Target, a PH domain-containing protein from Diphyllobothriidae: MEGLLYKWTNYINGWQLRYFSLRDGVLSYYNSEVEVGLGCKGAVKVAVCEVIVSPSDNCRLDILDPGTQRFYLRARTPLERQKWIIALGSCKAFLSSPDNFLTPEIRK

Starting minibinder: GDDDEDKAAKKAKLEAEKNTLITELQIAMQVATAQMERIVARIRELANSKKNKKAAKKAIKKAKKKFKELMDFYQEEIEFLEKLEIQ

Folding the sequences together gives this model.
């Protein structure tokens, strides 16, 4: 899944439009679509992140990578936010790798 | 007027996208259910000794917990989309 989201940068520059790419359980972002393949500005492994949905703003979500960083994101529409929430939630280990439940003791 | 027709066409397209997304969530729930059944069956098949029995029960319990979390997530997203009004 790929598309544009606003990302909070800092109090001076505020919300900036960034190109996000979710591929193989990794969420990466770039200044623009043309920079894909030239090195991302940042990335997180979604399986270890928490997706935090705003109860008061239907366009807002956060992605928390515990102990490292938090992305403050804004979609252009509530429906677009839901598309991202569903894609991010579907990266959870249960759907991506059944082997997560197979220990060496069991595999033998 | 023409503006009203364009607005109605845009709304209808967004409603269709919403309904497609709900259908995709329902399919994802069916897929997750089938995967859960396969995971449990695989654990039981591999756990063929008394030595593995405790580890198998723990693995199945963990799988069932993760499955419930995912099904609750999909159900919550469906409920949100069903209440979402397209403007």
């Amino acid at each position: 899944m790929e598309g544009l989201l606003y990302k909070w940068t800092n109090y001076i520059n505020g919300w900036q439009l960034r190109y996000f790419s979710l591929r193989d359980g990794v969420l990466s972002y770039y200044n623009s679509e043309v920079e894909v393949g030239l090195g991302c500005k940042g990335a997180v492994k979604v399986a270890v992140c928490e997706v935090i949905v705003s109860p008061s703003d239907n366009c807002r979500l956060d992605i928390l990578d515990p102990g490292t960083q938090r992305f403050y994101l804004r979609a252009r529409t509530p429906l677009e936010r839901q598309k991202w929430i569903i894609a991010l939630g579907s990266c959870k280990a249960f759907l991506s790798s059944p082997d997560n439940f197979l220990t060496p003791e069991i595999r033998k | 007027g023409d503006d009203d027709e364009d607005k109605a066409a845009k709304k209808a397209k967004l409603e269709a996208e919403k309904n497609t997304l709900i259908t995709e969530l329902q399919i994802a729930m069916q897929v997750a259910t089938a995967q859960m059944e396969r995971i449990v069956a695989r654990i039981r098949e591999l756990a063929n000794s008394k030595k593995n029995k405790k580890a198998a029960k723990k693995a199945i319990k963990k799988a069932k917990k993760k499955f419930k979390e995912l099904m609750d997530f999909y159900q919550e997203e469906i409920e949100f989309l069903e209440k979402l009004e397209i403007q």

All structures and binding outcomes here are computed, and none has been checked by experiment.

## Design 1: E77Y

Glu77, in binder helix 2, hydrogen-bonds to target Gln82 and lies against Ile85 and Ile86. What happens when E77Y puts an aromatic ring there?

Prediction: The mutation is predicted to weaken binding severely, and the starting design remains the incumbent. No reliable bound arrangement emerges. Tyrosine may be too bulky to keep glutamate's hydrogen bond.

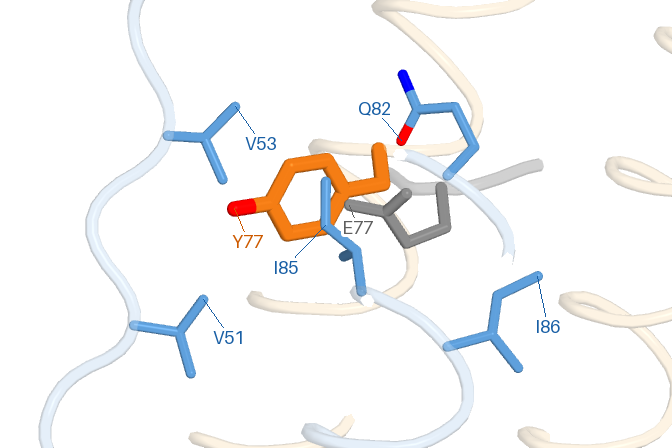
E77Y beside target Gln82, Ile85 and Ile86, with the old side chain gray, the new one orange and target residues blue. In every panel, a dashed line is a polar contact in that particular model; the text follows the consensus of the predictions, so the two can differ.

## Design 2: L21A, L70Y

Binder Leu21, in helix 1, touches target Leu79, Lys83 and Ile86, while binder Leu70, in helix 2, meets target Leu95. How does the design fare with L21A and L70Y?

Prediction: Predicted affinity falls steeply, and the model cannot place the binder. Alanine probably gives up hydrophobic contact and tyrosine may crowd its site, but either could be responsible.

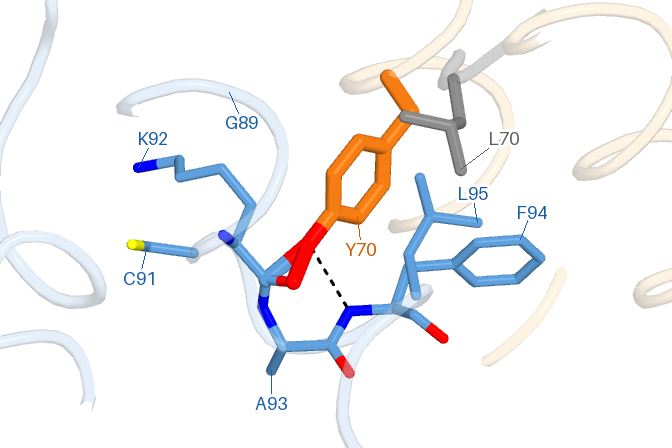
L70Y near target Gly89, Ala93, Phe94 and Leu95.

## Design 3: E17R, F73L

Binder Glu17, in helix 1, forms a salt bridge with target Lys83. Binder Phe73, in helix 2, covers target Ile85, Ile86 and Gly89. What follows from E17R with F73L?

Prediction: The pair is predicted to impair binding greatly, leaving no dependable complex. Arginine may repel the lysine, and leucine may fill less space than the ring.

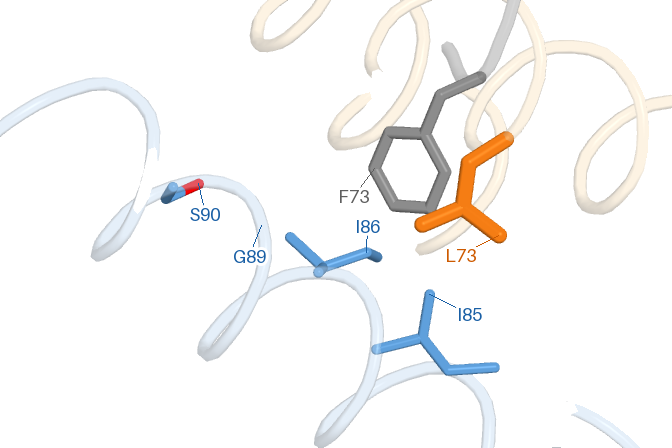
F73L with target Ile85, Ile86, Gly89 and Ser90.

## Design 4: Q35V, N52L

Binder Gln35, in helix 1, only grazes target Phe94 and Leu95, as binder Asn52, in helix 2, does target Glu105. What if Q35V and N52L make both nonpolar?

Prediction: Predicted affinity rises, and this design becomes the incumbent. Binder Val35 rests on target Leu95, Leu52 on target Glu105, and Ile43 now reaches target Leu102. Added nonpolar contact plausibly helps, though neither mutation can be credited alone.

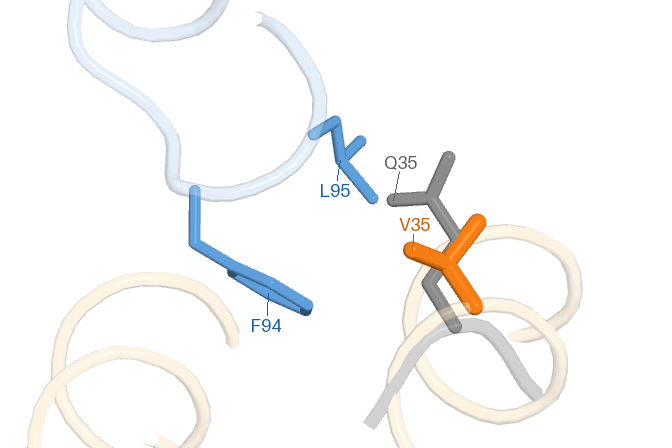
Q35V beside target Phe94 and Leu95.

## Design 5: L25W, A59E

Binder Leu25, in helix 1, contacts target Ile86, and binder Ala59, in helix 2, brushes target Phe101 and Ile106. What do the larger side chains of L25W and A59E do?

Prediction: Predicted affinity decreases sharply, and the binder's placement becomes uncertain. Tryptophan may be oversized, or glutamate's charge may suit its hydrophobic neighbors poorly.

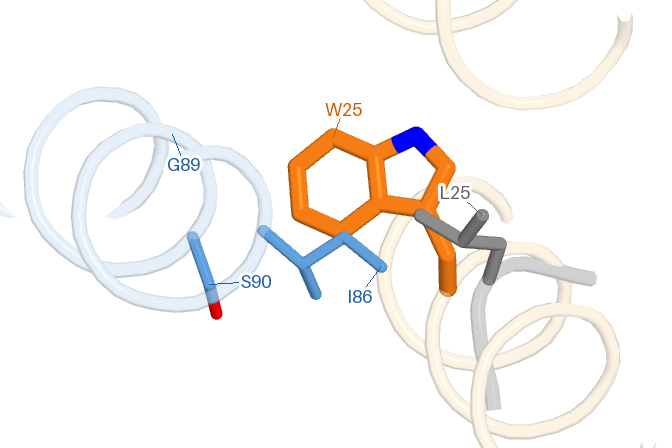
L25W near target Ile86, Gly89 and Ser90.

## Design 6: E17D, F73Y

E17D shortens the binder's acid paired with target Lys83, and F73Y adds a hydroxyl to its ring on target Ile85, Ile86 and Gly89. How do these mutations affect the interface?

Prediction: Together they are predicted to weaken binding drastically, with no trustworthy complex to inspect. The salt bridge may be out of reach, or the hydroxyl costly to bury.

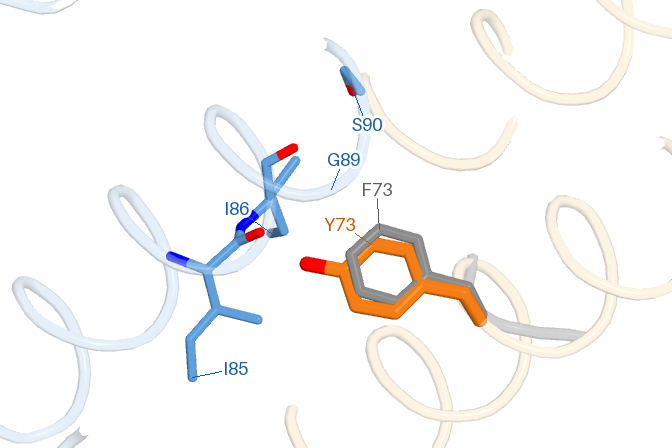
F73Y laid onto the earlier design's pose, beside target Ile85, Ile86 and Gly89.

## Design 7: V31K, Y74F

Binder Val31, in helix 1, has no consistent target contact, while binder Tyr74, in helix 2, hydrogen-bonds to target Ser90. What comes of V31K with Y74F?

Prediction: The pair is predicted to improve binding, and both are carried forward. Binder Lys31 lies along target Phe94, and Phe74 against target Gly89. Binder Leu21 gains contact with target Leu79, and Ile39 with target Ser96 and Ser97. Meanwhile, binder Phe73 and Glu77 lose target Ile86, and Phe73 also leaves target Gly89. This repacking may outweigh the lost hydrogen bond, but each mutation's share is unknown.

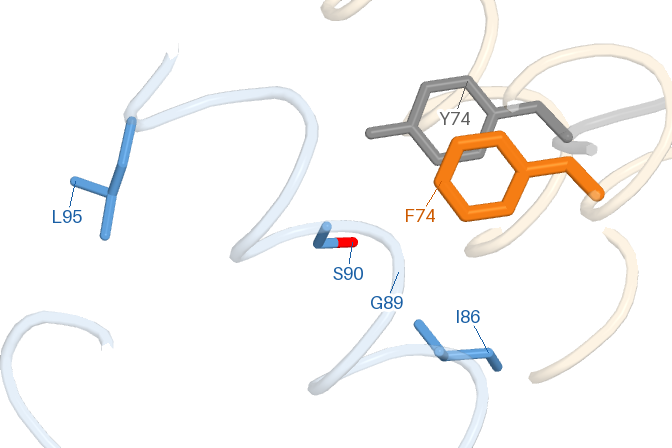
Y74F with target Ile86, Gly89, Ser90 and Leu95.

## Design 8: E77N

Binder Glu77 now touches target Val53 and Ile85 and still hydrogen-bonds to target Gln82. What does a shorter, neutral side chain do in E77N?

Prediction: Predicted affinity falls, so the incumbent stays. Asparagine keeps the hydrogen bond and the contact with target Ile85 but loses Val53. Since tyrosine also fares poorly, glutamate's combination of reach, flexibility and charge probably matters.

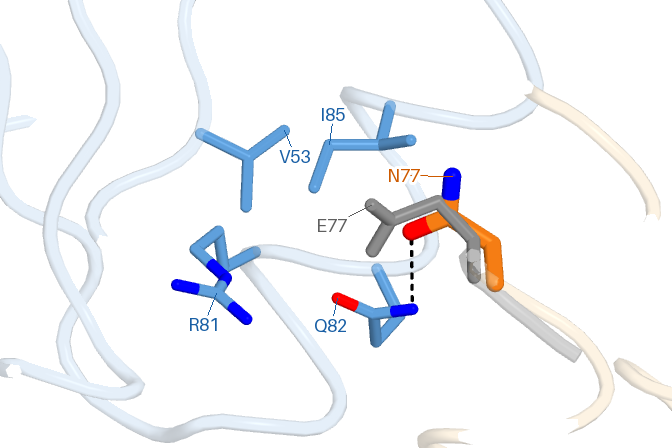
E77N among target Val53, Arg81, Gln82 and Ile85.

## Design 9: E17D

Binder Glu17 leans on target Leu79 and Lys83, forming its salt bridge with the latter. What does E17D do alone?

Prediction: A large decrease in predicted affinity follows, and the binder has no reliable placement. The charge is unchanged, so length appears to matter. This mutation might also suffice to explain design 6.

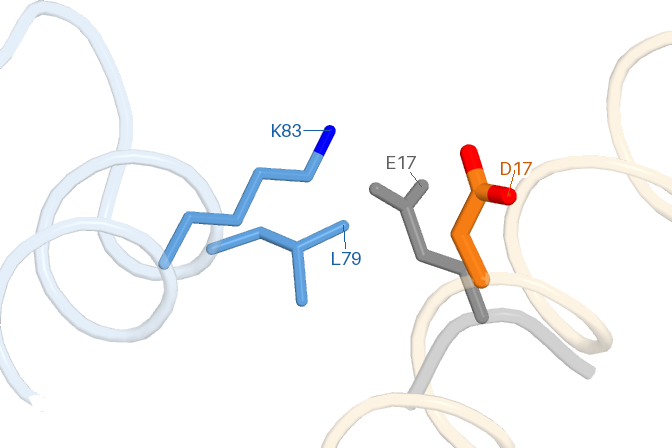
E17D beside target Leu79 and Lys83.

## Design 10: F67Q, L81N

In binder helix 2, Phe67 contacts target Ser96 and Leu81 contacts target Gln82. What happens when F67Q and L81N offer amides to these polar partners?

Prediction: The mutations are predicted to impair binding heavily, and no convincing complex results. One or both hydrophobic side chains probably provide packing that an amide cannot replace, even beside a polar residue.

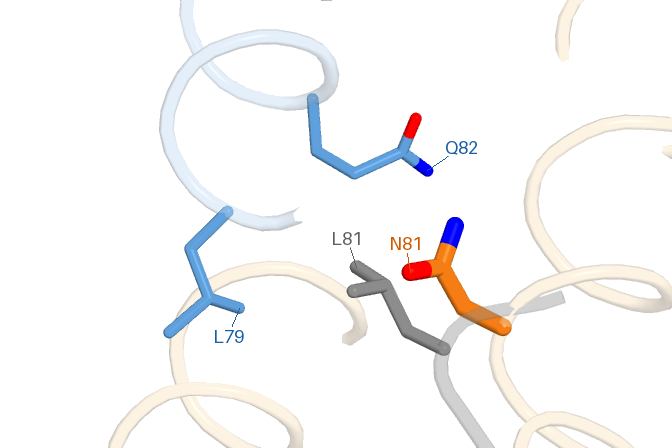
L81N near target Leu79 and Gln82.

## Design 11: K18V, F73I

Binder Lys18, in helix 1, touches target Leu79, and binder Phe73 now sits against target Val51, Val53 and Ile85. How do K18V and F73I suit these hydrophobic surfaces?

Prediction: Predicted affinity falls far below the incumbent's, with the bound geometry unresolved. Both replacements are shorter and beta-branched, which may cost reach or helix stability.

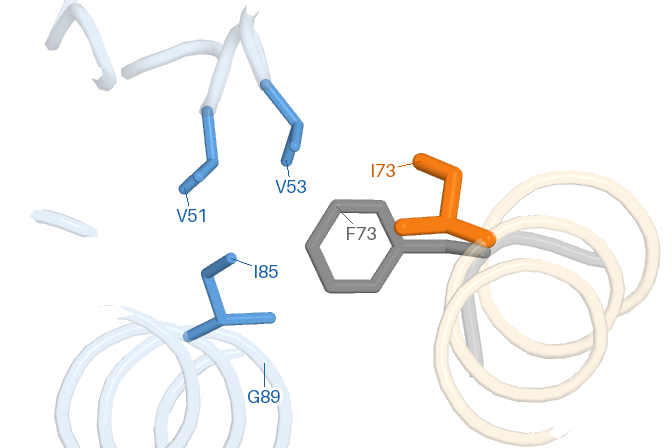
F73I laid onto the earlier design's pose, near target Val51, Val53 and Ile85.

## Design 12: E24Y, L52E

Binder Glu24, in helix 1, skims target Ile86, while binder Leu52 contacts target Glu105 and Ile106. What is the effect of E24Y with L52E?

Prediction: Predicted affinity is essentially unchanged, and neither mutation is kept. Binder Tyr24 still hardly reaches target Ile86, and Glu52 retains only target Ile106. Binder Lys51 picks up target Glu105, while Ala55 loses target Ile106. These positions may be tolerant, or the effects may cancel.

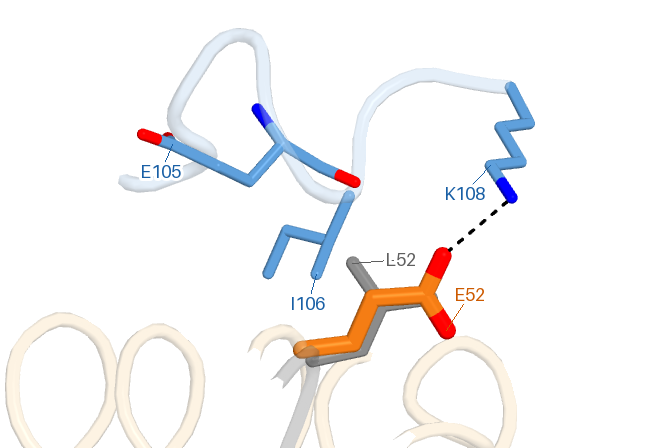
L52E with target Glu105, Ile106 and Lys108.

## Design 13: K62R, L84Y

Binder Lys62, in helix 2, lies on target Phe101, and the binder's loop residue Leu84 meets target Pro78 and Leu79. What do K62R and L84Y bring?

Prediction: They are predicted to strengthen binding and join the incumbent. Binder Arg62 keeps its contact with target Phe101 and adds a hydrogen bond to that residue's backbone, while binder Tyr84 covers the same partners as leucine. The new bond, the broader ring or both may contribute.

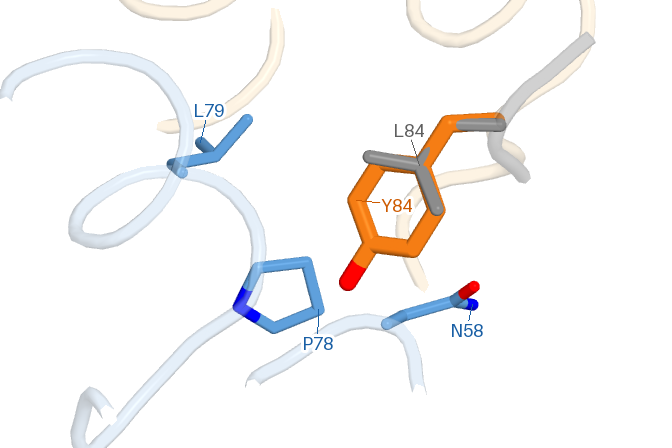
L84Y beside target Asn58, Pro78 and Leu79.

## Design 14: A55W, A63W

In binder helix 2, Ala55 lightly touches target Thr103 and Ile106, and Ala63 sits against target Phe101. What if A55W and A63W supply much more surface?

Prediction: Predicted affinity decreases greatly, and the model settles on no clear arrangement. Position 63 may lack room for tryptophan, although position 55 could also be at fault.

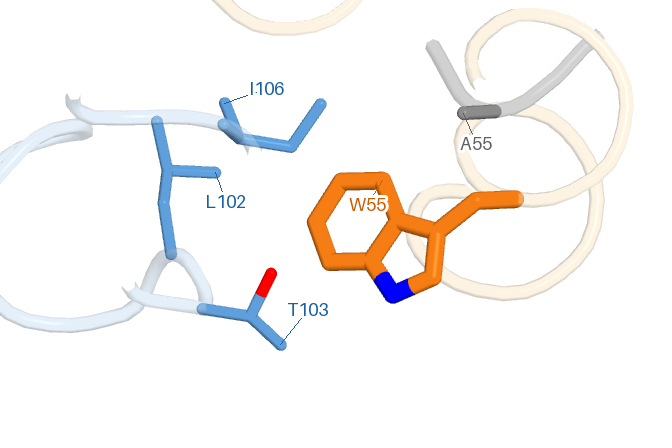
A55W near target Leu102, Thr103 and Ile106.

## Design 15: L25F

Binder Leu25 still rests on target Ile86. How does a phenyl ring compare in L25F?

Prediction: Predicted affinity increases, and the mutation is kept. Binder Phe25 spans target Gln82, Ile85 and Ile86. Binder Glu77 gains a salt bridge with target Arg81 and Ala59 reaches target Leu102, while Leu21 loses target Ile86. Phenylalanine seems to fill this space better than leucine, whereas the larger tryptophan may overfill it.

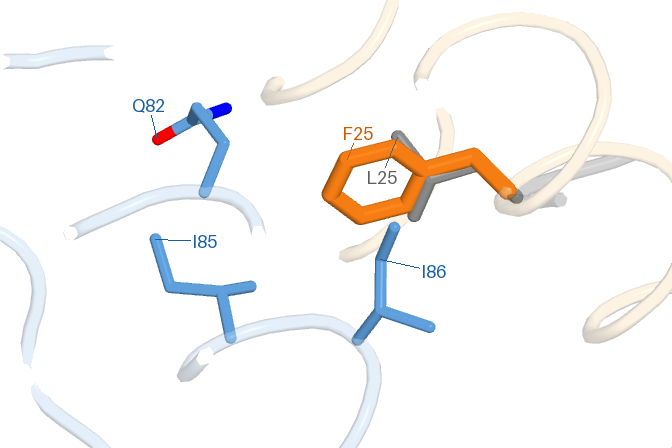
L25F with target Gln82, Ile85 and Ile86.

## Design 16: E17G, F25Y

Binder Glu17 touches target Leu79 and pairs with Lys83, and binder Phe25 contacts target Gln82, Ile85 and Ile86. What results from E17G with F25Y?

Prediction: The pair is predicted to weaken binding severely and is discarded. Binder Gly17 makes no lasting contact. Binder Tyr25 keeps both isoleucines and hydrogen-bonds to the side chain and backbone of target Gln82. Binder Phe67, Leu70 and Phe73 lose target Ala93, Gly89 and Val51, respectively. Given design 9, losing glutamate is the likelier cause, but tyrosine is not tested alone.

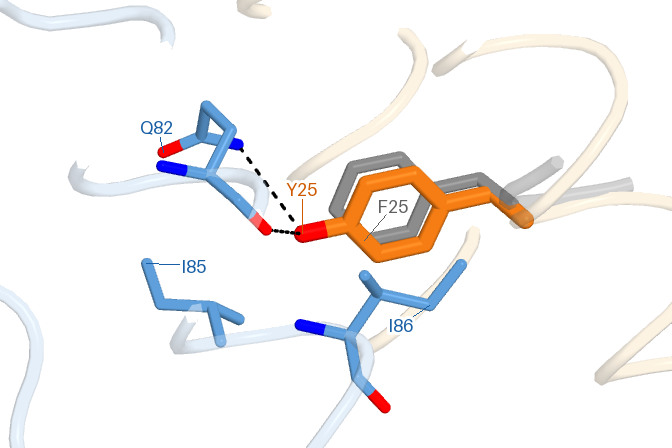
F25Y beside target Gln82, Ile85 and Ile86.

## What the target wants

Design 15 is the overall best, with predicted affinity far above the start's. It carries L25F, V31K, Q35V, N52L, K62R, Y74F and L84Y.

Final sequence: GDDDEDKAAKKAKLEAEKNTLITEFQIAMQKATAVMERIVARIRELANSKKLKKAAKKAIKRAKKKFKELMDFFQEEIEFLEKYEIQ

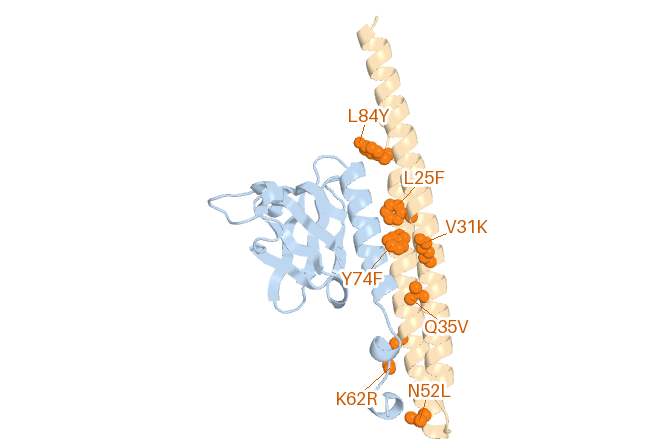
The final complex, with the target pale blue, the binder pale orange and side chains that differ from the start as orange spheres.

The predictions favor hydrophobic cover along the target's helical surface from Pro78 to Ala93, supplied by binder Leu21, Phe25, Phe67, Leu70, Phe73, Phe74, Phe80, Leu81 and Tyr84. Two binder glutamates complement it: Glu17 pairs with target Lys83, and Glu77 with target Arg81 and Gln82. Single mutations support these glutamates and Phe25 most directly.

Around target Phe101 and Leu102, the favored binder offers nonpolar Ile39 and Ile43, small Ala59 and Ala63, and a hydrogen bond from Arg62.

The predictions argue against shortening or replacing either glutamate. Less certainly, because the mutations come in pairs, they disfavor replacing binder Phe73, shrinking Leu21, making Phe67 and Leu81 polar, and putting bulk or charge at the alanines facing target Phe101.